The target was chitooligosaccharide deacetylase from Pseudomonadota.

Target sequence: MFDLTLSFDNGPDPDITPLVLDVLARRGIASTFFVIGEKLADPARRKLAERARGEGHWIGNHTYTHSVPLGRQADPDSADKEIARTQRVIGDLADARRWFRPFGGGGVLDDGLLKPSVVAHLCRENYSCVLWNAIPRDWEDPDGWVDRALAQCQAQDWSLVVLHDLPTGAMRHLDMFLDRALEAGARLHQEFPPACVPIRSGEIALPITSYVSTIEEGIQQ

Starting binder sequence: MSFFSSSSSDDEKQERYVFKEFKKYKKKRRAKGSTPREGAKLILLYLKYAKSGGLDKFLEFLKK

Predicted starting complex, target first:
């Protein structure tokens, strides 16, 4: 028996997000969707986030552009441009805990995720920073990710799995993953494992230095 | 608290210890009315020392 929290990054997608929502609704599972602000600015995609919120899911912030990890950007205004801008687009869909997941290239937990000005912004503006501890690389292995996800989840007591509601083909296997996870003793939660939330409602709850770069901020090139 | 039992570096143990002391100090400062701006400055100071190998000096600061 193990605890399992799902999460979906990089949506809303007009084709795949509805399919994911349908699977979750049939199973009574509530999850979190970390949306890209640029995508959410589209009214048709926003309606999908509105549906997700209405069906009990949380809407989280996944940067505005999803282009460069924040810890690799020298621009001192990157928190405003990537985080605050997205939160304004999320608007009334926001959860009070202001869930934020940083963009990490290839799903790696490294010092490119954050930088000092971003950490200060998250704390000052009462965000909760959500990481992960299971990443089956569904975007690059759409037909093989289920076995990898199950192995990762069964190796620990409480998993926060990163999946993607994107048109990669991966989400056609979501129903099978959930069947196999439940058969293996998974208990579904919407809440995140505390070990994956180093900043909660503006308070640093866990050591974060391994996720924070030493990039010089404000240096003009 | 087990600062001496791991095969990982002493730096990891020091960071965990200093982080716990930092949280205690931050909580005490909030109880005395520190502002969000003051809290952010304290976080930036912690990160500066943590990334530069100066956690011992940061710990001395916290004990004031």

All structures and binding effects described here were computed, and however plausible, none was measured.

## Trial 1: L44I

L44I was predicted to bind better than the starting design, the first reference. Both leucine and isoleucine, on the binder's second helix, lay against target Pro116 and Ala120. The unchanged contacts did not explain the gain, although isoleucine's branching may have fitted this nonpolar patch more closely. The variant became the reference.

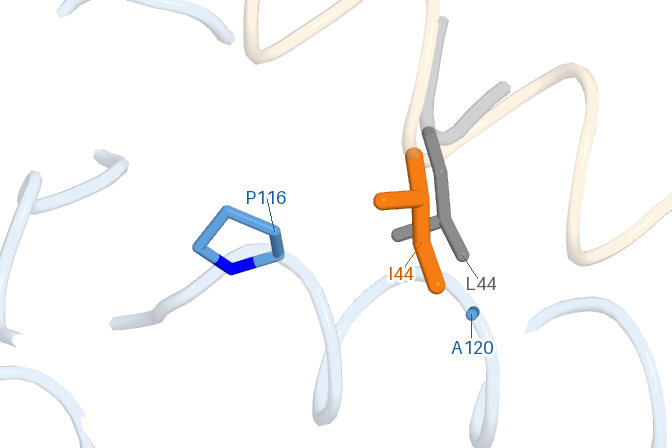
L44I beside target Pro116 and Ala120, with the old side chain gray, the new one orange and target residues blue. The close-ups each come from a single predicted structure, whose polar contacts are dashed; a bond that most other predictions lack is treated as absent in the text.

## Trial 2: A40V

A40V left predicted affinity essentially unchanged. On the second helix, valine pressed against target Ala120 and Arg124, which alanine had only grazed. Binder Glu15 and Tyr46 gained contact with target Pro207 and Thr209, respectively, but binder Leu47 lost target Pro116, perhaps offsetting the gains. The reference stood.

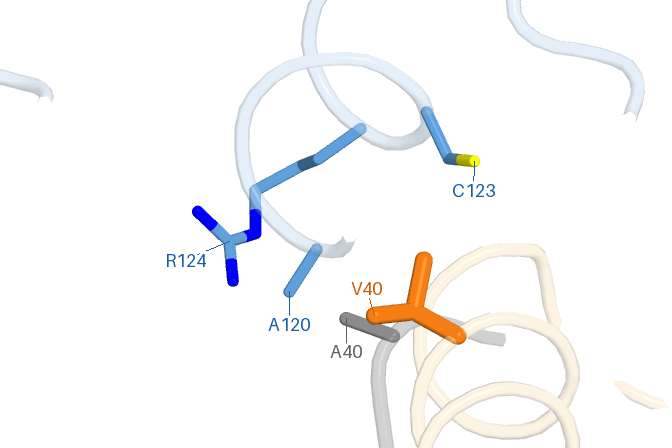
A40V with target Ala120, Cys123 and Arg124.

## Trial 3: P36K

P36K was predicted to bind about as well as the reference and was not kept. Proline, on the second helix, had brushed target Arg124, whereas lysine lay along it and hydrogen-bonded to target Asn126. Placing like charges together may have cancelled any benefit.

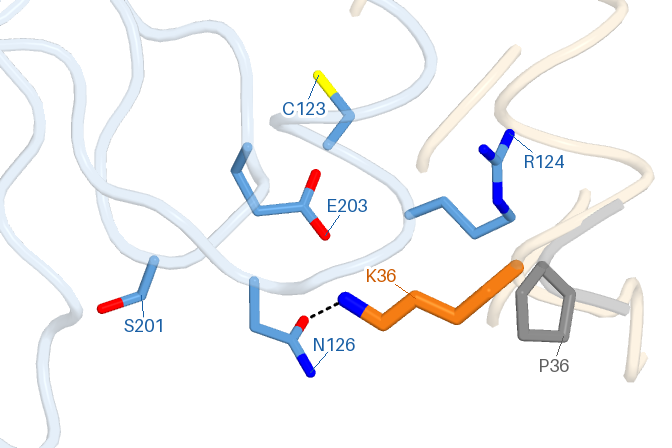
P36K with target Cys123, Arg124, Asn126, Ser201 and Glu203.

## Trial 4: K26R, I43Q, Y46L

With K26R, I43Q and Y46L, predicted affinity fell sharply, and the binder could not be placed reliably. In the reference, binder Lys26 formed a salt bridge with target Glu203, binder Ile43 sat against target Val119, Cys123 and Ile204, and binder Tyr46 skimmed target Thr209. Polar glutamine in a hydrophobic patch was a plausible cause, but no edit was isolated. All were discarded.

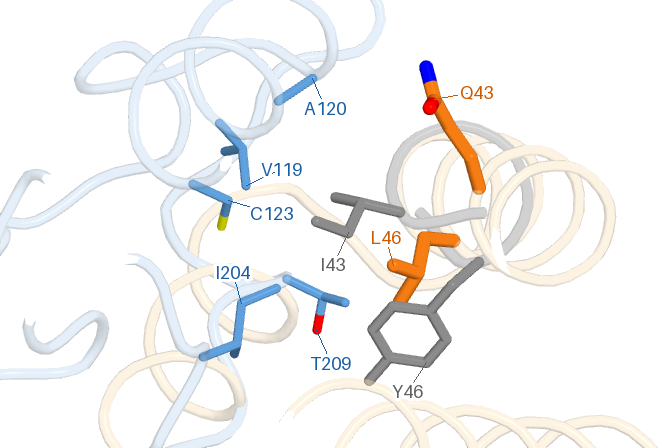
I43Q and Y46L laid onto the earlier pose, with target Val119, Ala120, Cys123, Ile204 and Thr209.

## Trial 5: K26L, R30F, I43D

K26L, R30F and I43D together were predicted to diminish binding greatly and were dropped. No dependable binding arrangement emerged. The first two edits removed positive charges from the binder's first helix near target Glu203, while the third put a negative charge where Ile43 had met hydrophobic target residues. Either change could have been costly.

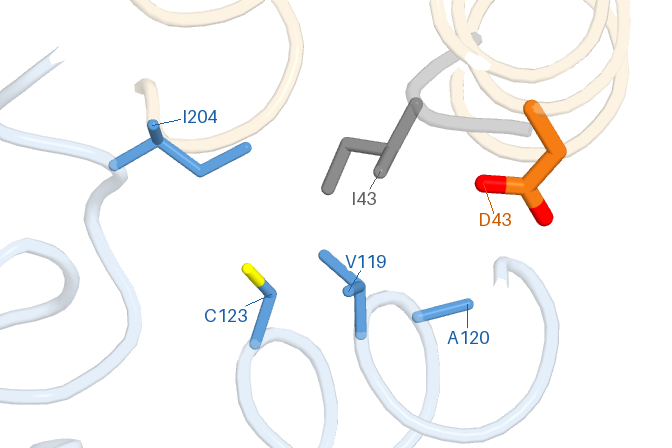
I43D laid onto the earlier pose, with target Val119, Ala120, Cys123 and Ile204.

## Trial 6: F22I

F22I was predicted to bind far worse and was rejected. Phenylalanine on the first helix had rested against target Ile204, and with isoleucine the binder's placement became uncertain. Hydrophobicity alone was apparently insufficient, so the ring's reach or shape probably mattered.

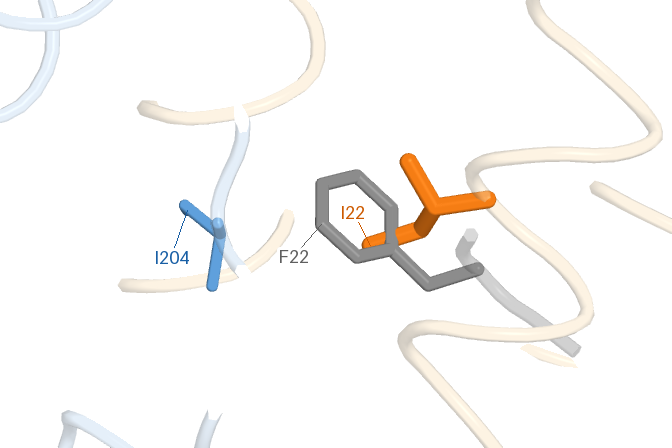
F22I with target Ile204.

## Trial 7: K26H, P36K, A40W

Predicted affinity fell steeply with K26H, P36K and A40W, which were not retained. Binder His26 only approached target Glu203, losing the salt bridge. Binder Lys36 hydrogen-bonded to target Asn126 and the Arg124 backbone, and binder Trp40 contacted target Ala120, Arg124 and Gln221. Since P36K alone had been neutral, the lost charge or the bulky tryptophan seemed the likelier cause.

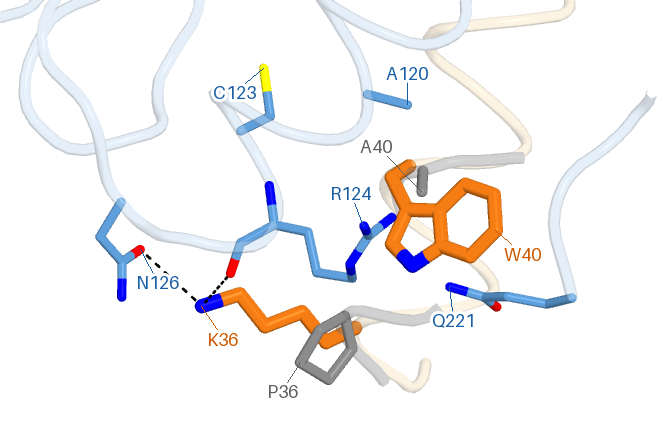
A40W and P36K with target Ala120, Cys123, Arg124, Asn126 and Gln221.

## Trial 8: A50E

A50E was predicted to diminish binding severely, leaving the reference unchanged. Alanine on the second helix had fitted against target Thr209, whereas the glutamate variant yielded no trustworthy complex. The site probably could not accommodate a longer, charged side chain.

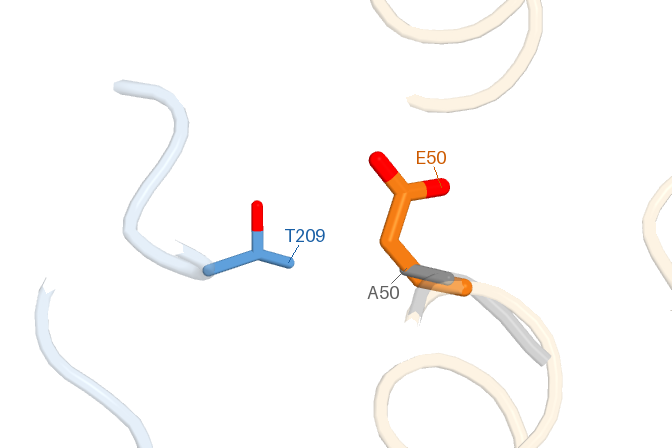
A50E with target Thr209.

## Trial 9: R16L

R16L was predicted to boost binding and became the reference. Arginine on the first helix had made no lasting target contact, and leucine made only a glancing one with target Pro207. So light a contact explained little, though exchanging a charge for a nonpolar group near the proline may have helped.

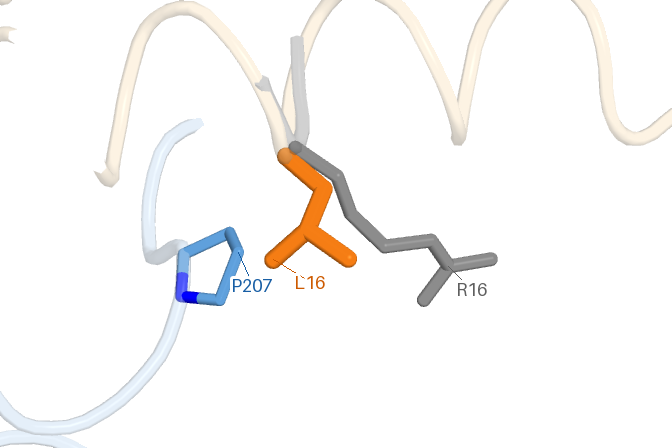
R16L with target Pro207.

## Trial 10: L16M

With L16M, predicted affinity held roughly level. Flexible methionine made fuller contact with target Pro207 than leucine had, suggesting that closer packing there brought no further benefit. The binder kept Leu16.

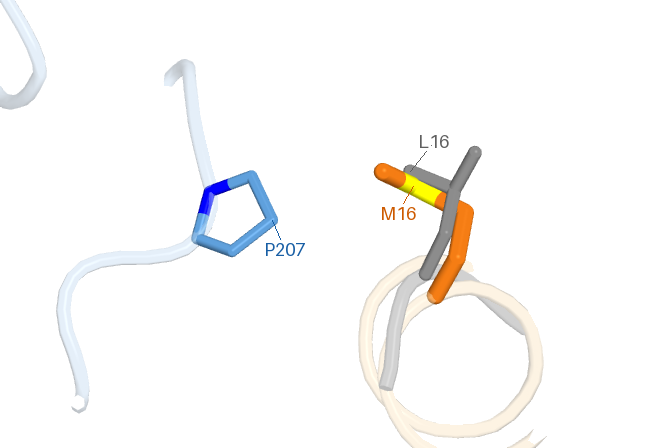
L16M with target Pro207.

## Trial 11: L16V, R30Y, I43T

The variant carrying L16V, R30Y and I43T was predicted to bind much worse and was set aside. Binder Val16 still grazed target Pro207, but Tyr30 lacked arginine's salt bridge to target Glu203. The smaller, more polar Thr43 lost target Cys123 and scarcely reached Val119 and Ile204. Binder Ala40 gained contact with target Ala120, while binder Phe22 and Lys23 lost target Ile204. The center of the interface appeared to loosen, though no single edit could be blamed.

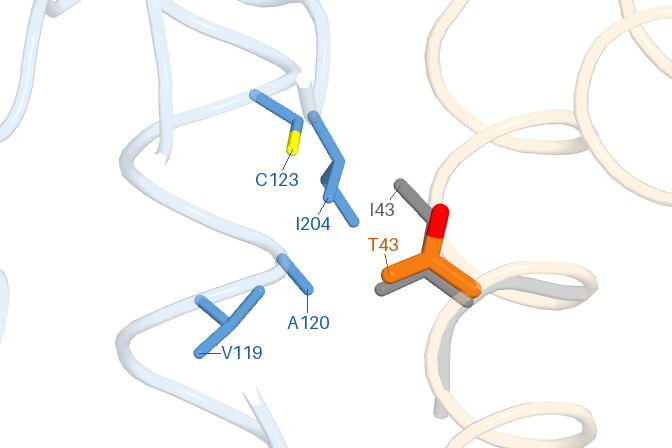
I43T with target Val119, Ala120, Cys123 and Ile204.

## Trial 12: F19H

F19H caused a large fall in predicted affinity and was not adopted. Phenylalanine on the first helix had spanned the target loop from Ile204 to Pro207, but histidine reached only Ile204. Binder Phe22 also lost that residue, and binder Lys23 lost its hydrogen bond to its backbone. The smaller, polar ring seemed a poor match for this nonpolar loop.

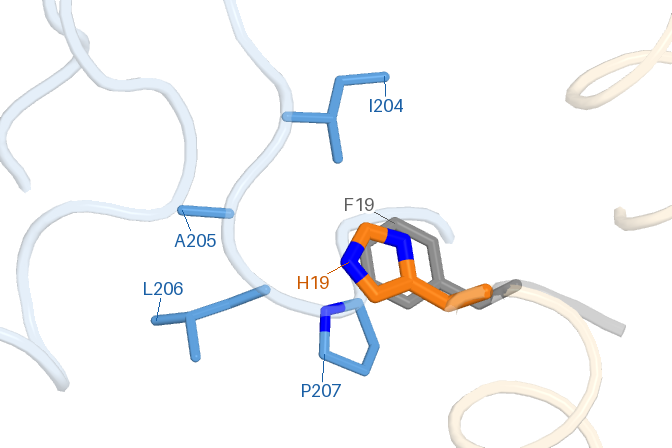
F19H with target Ile204, Ala205, Leu206 and Pro207.

## Trial 13: F19W

F19W was predicted to bind worse, so Phe19 stayed. Tryptophan contacted target Ile204 and hydrogen-bonded to its backbone, but lost Ala205 through Pro207. Binder Phe22 and Lys23 again parted from target Ile204. Binder Glu12 gained contact with target Pro207, and binder Glu15 hydrogen-bonded to the backbone of target Ile208 and Thr209, evidently without compensating. Together with histidine, this suggested that phenylalanine's particular shape and nonpolar ring suited the loop.

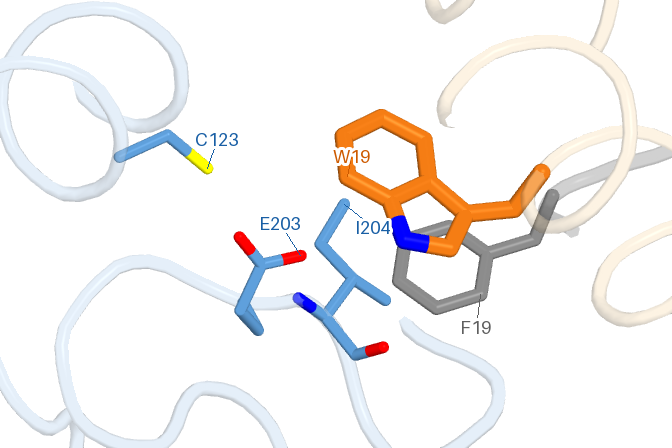
F19W with the old binder laid onto the new pose, beside target Cys123, Glu203 and Ile204.

## Trial 14: A40D

Predicted affinity rose with A40D, which was carried forward. Where alanine had only brushed target Ala120 and Arg124, aspartate sat against both and formed a salt bridge with the arginine. Valine had contacted the same residues without benefit, so the complementary charge was the likely source of the gain.

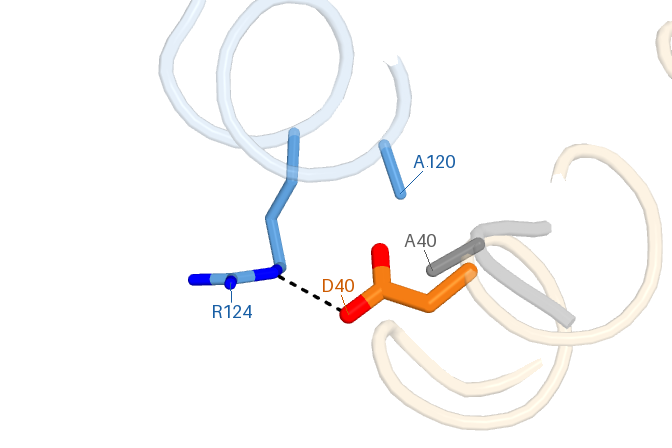
A40D with target Ala120 and Arg124.

## Trial 15: L47R

L47R was predicted to bind far worse and was discarded. Leucine on the second helix had nestled among target Pro116, Val119, Ile208 and Val212, and the arginine variant had no well-defined position on the target. Burying a long, charged side chain in this hydrophobic pocket was probably too costly.

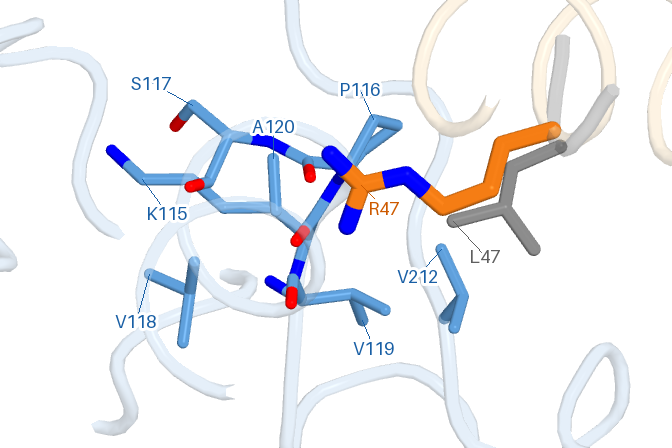
L47R laid onto the earlier pose, with target Lys115, Pro116, Ser117, Val118, Val119, Ala120 and Val212.

## Trial 16: D11E, V18A, R30K

D11E, V18A and R30K, all on the first helix, made little difference to predicted affinity and were not kept. Binder positions 11 and 18 had no persistent target contact before or after. Binder Lys30 stayed near target Glu203 without arginine's salt bridge, suggesting that this bridge was dispensable, at least with the positive charge preserved.

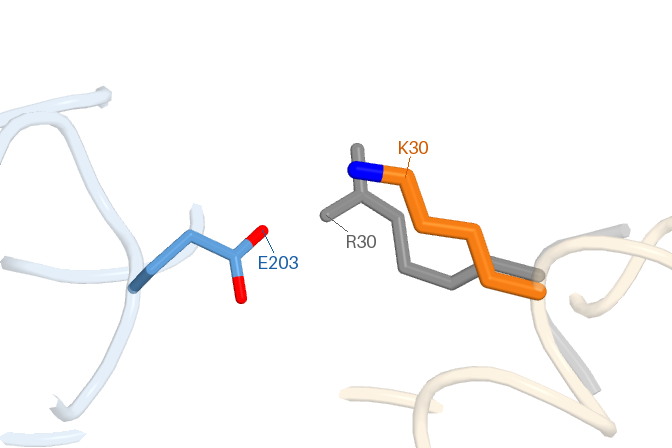
R30K with target Glu203.

## Trial 17: E12R, R37E, G39L

E12R, R37E and G39L together were predicted to boost binding, and the variant became the reference. Binder positions 12 and 39 did not engage the target before or after. On the second helix, binder Glu37 formed a salt bridge with target Arg124, where Arg37 had made no stable contact, and binder Lys26 regained its bridge to target Glu203. The charge reversal at 37 was a plausible contributor, and replacing glycine may have steadied the helix, but neither was tested alone.

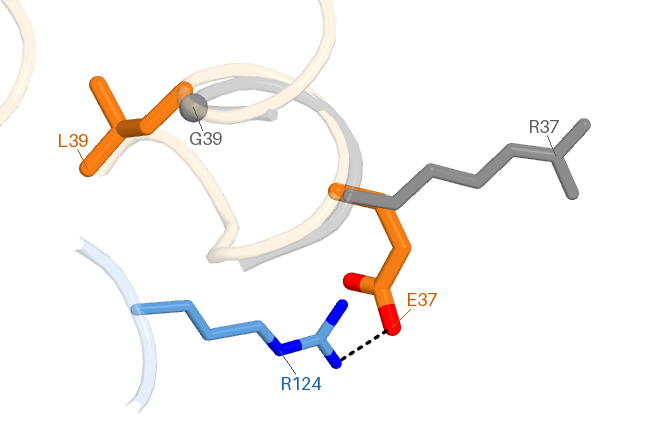
R37E and G39L with target Arg124.

## Final design and target preferences

The best design combined E12R, R16L, R37E, G39L, A40D and L44I. It was predicted to bind far better than the start, with a confidently modelled interface.

Final binder sequence: MSFFSSSSSDDRKQELYVFKEFKKYKKKRRAKGSTPEELDKLIILYLKYAKSGGLDKFLEFLKK

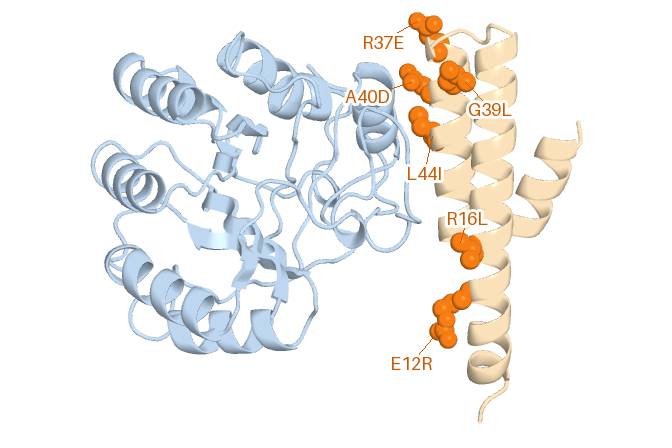
The final complex, with the target pale blue, the binder pale orange and side chains differing from the start as orange spheres.

The predictions favored a hydrophobic center built from both binder helices. Phe19 and Phe22 met the target loop around Ile204, while Ile43, Ile44 and Leu47 covered the target helix from Pro116 to Cys123. Small Ala50 fitted against target Thr209, and leucine or methionine was preferred to arginine at binder position 16.

Around this center, the predictions favored complementary charges: binder Asp40, and probably Glu37, toward target Arg124, and binder Lys26 and Arg30 toward target Glu203. Binder Lys23 hydrogen-bonded to the backbone of target Ile204, and binder Lys51 to that of target Thr209 and Val212.

The predictions argued against histidine or tryptophan at binder position 19, isoleucine at 22, arginine at 47 and glutamate at 50. Polar residues at 43 and loss of the charge at 26 also appeared unfavorable, although they were tested only in combinations. Extra contact alone, as with Val40 or Met16, brought no predicted gain.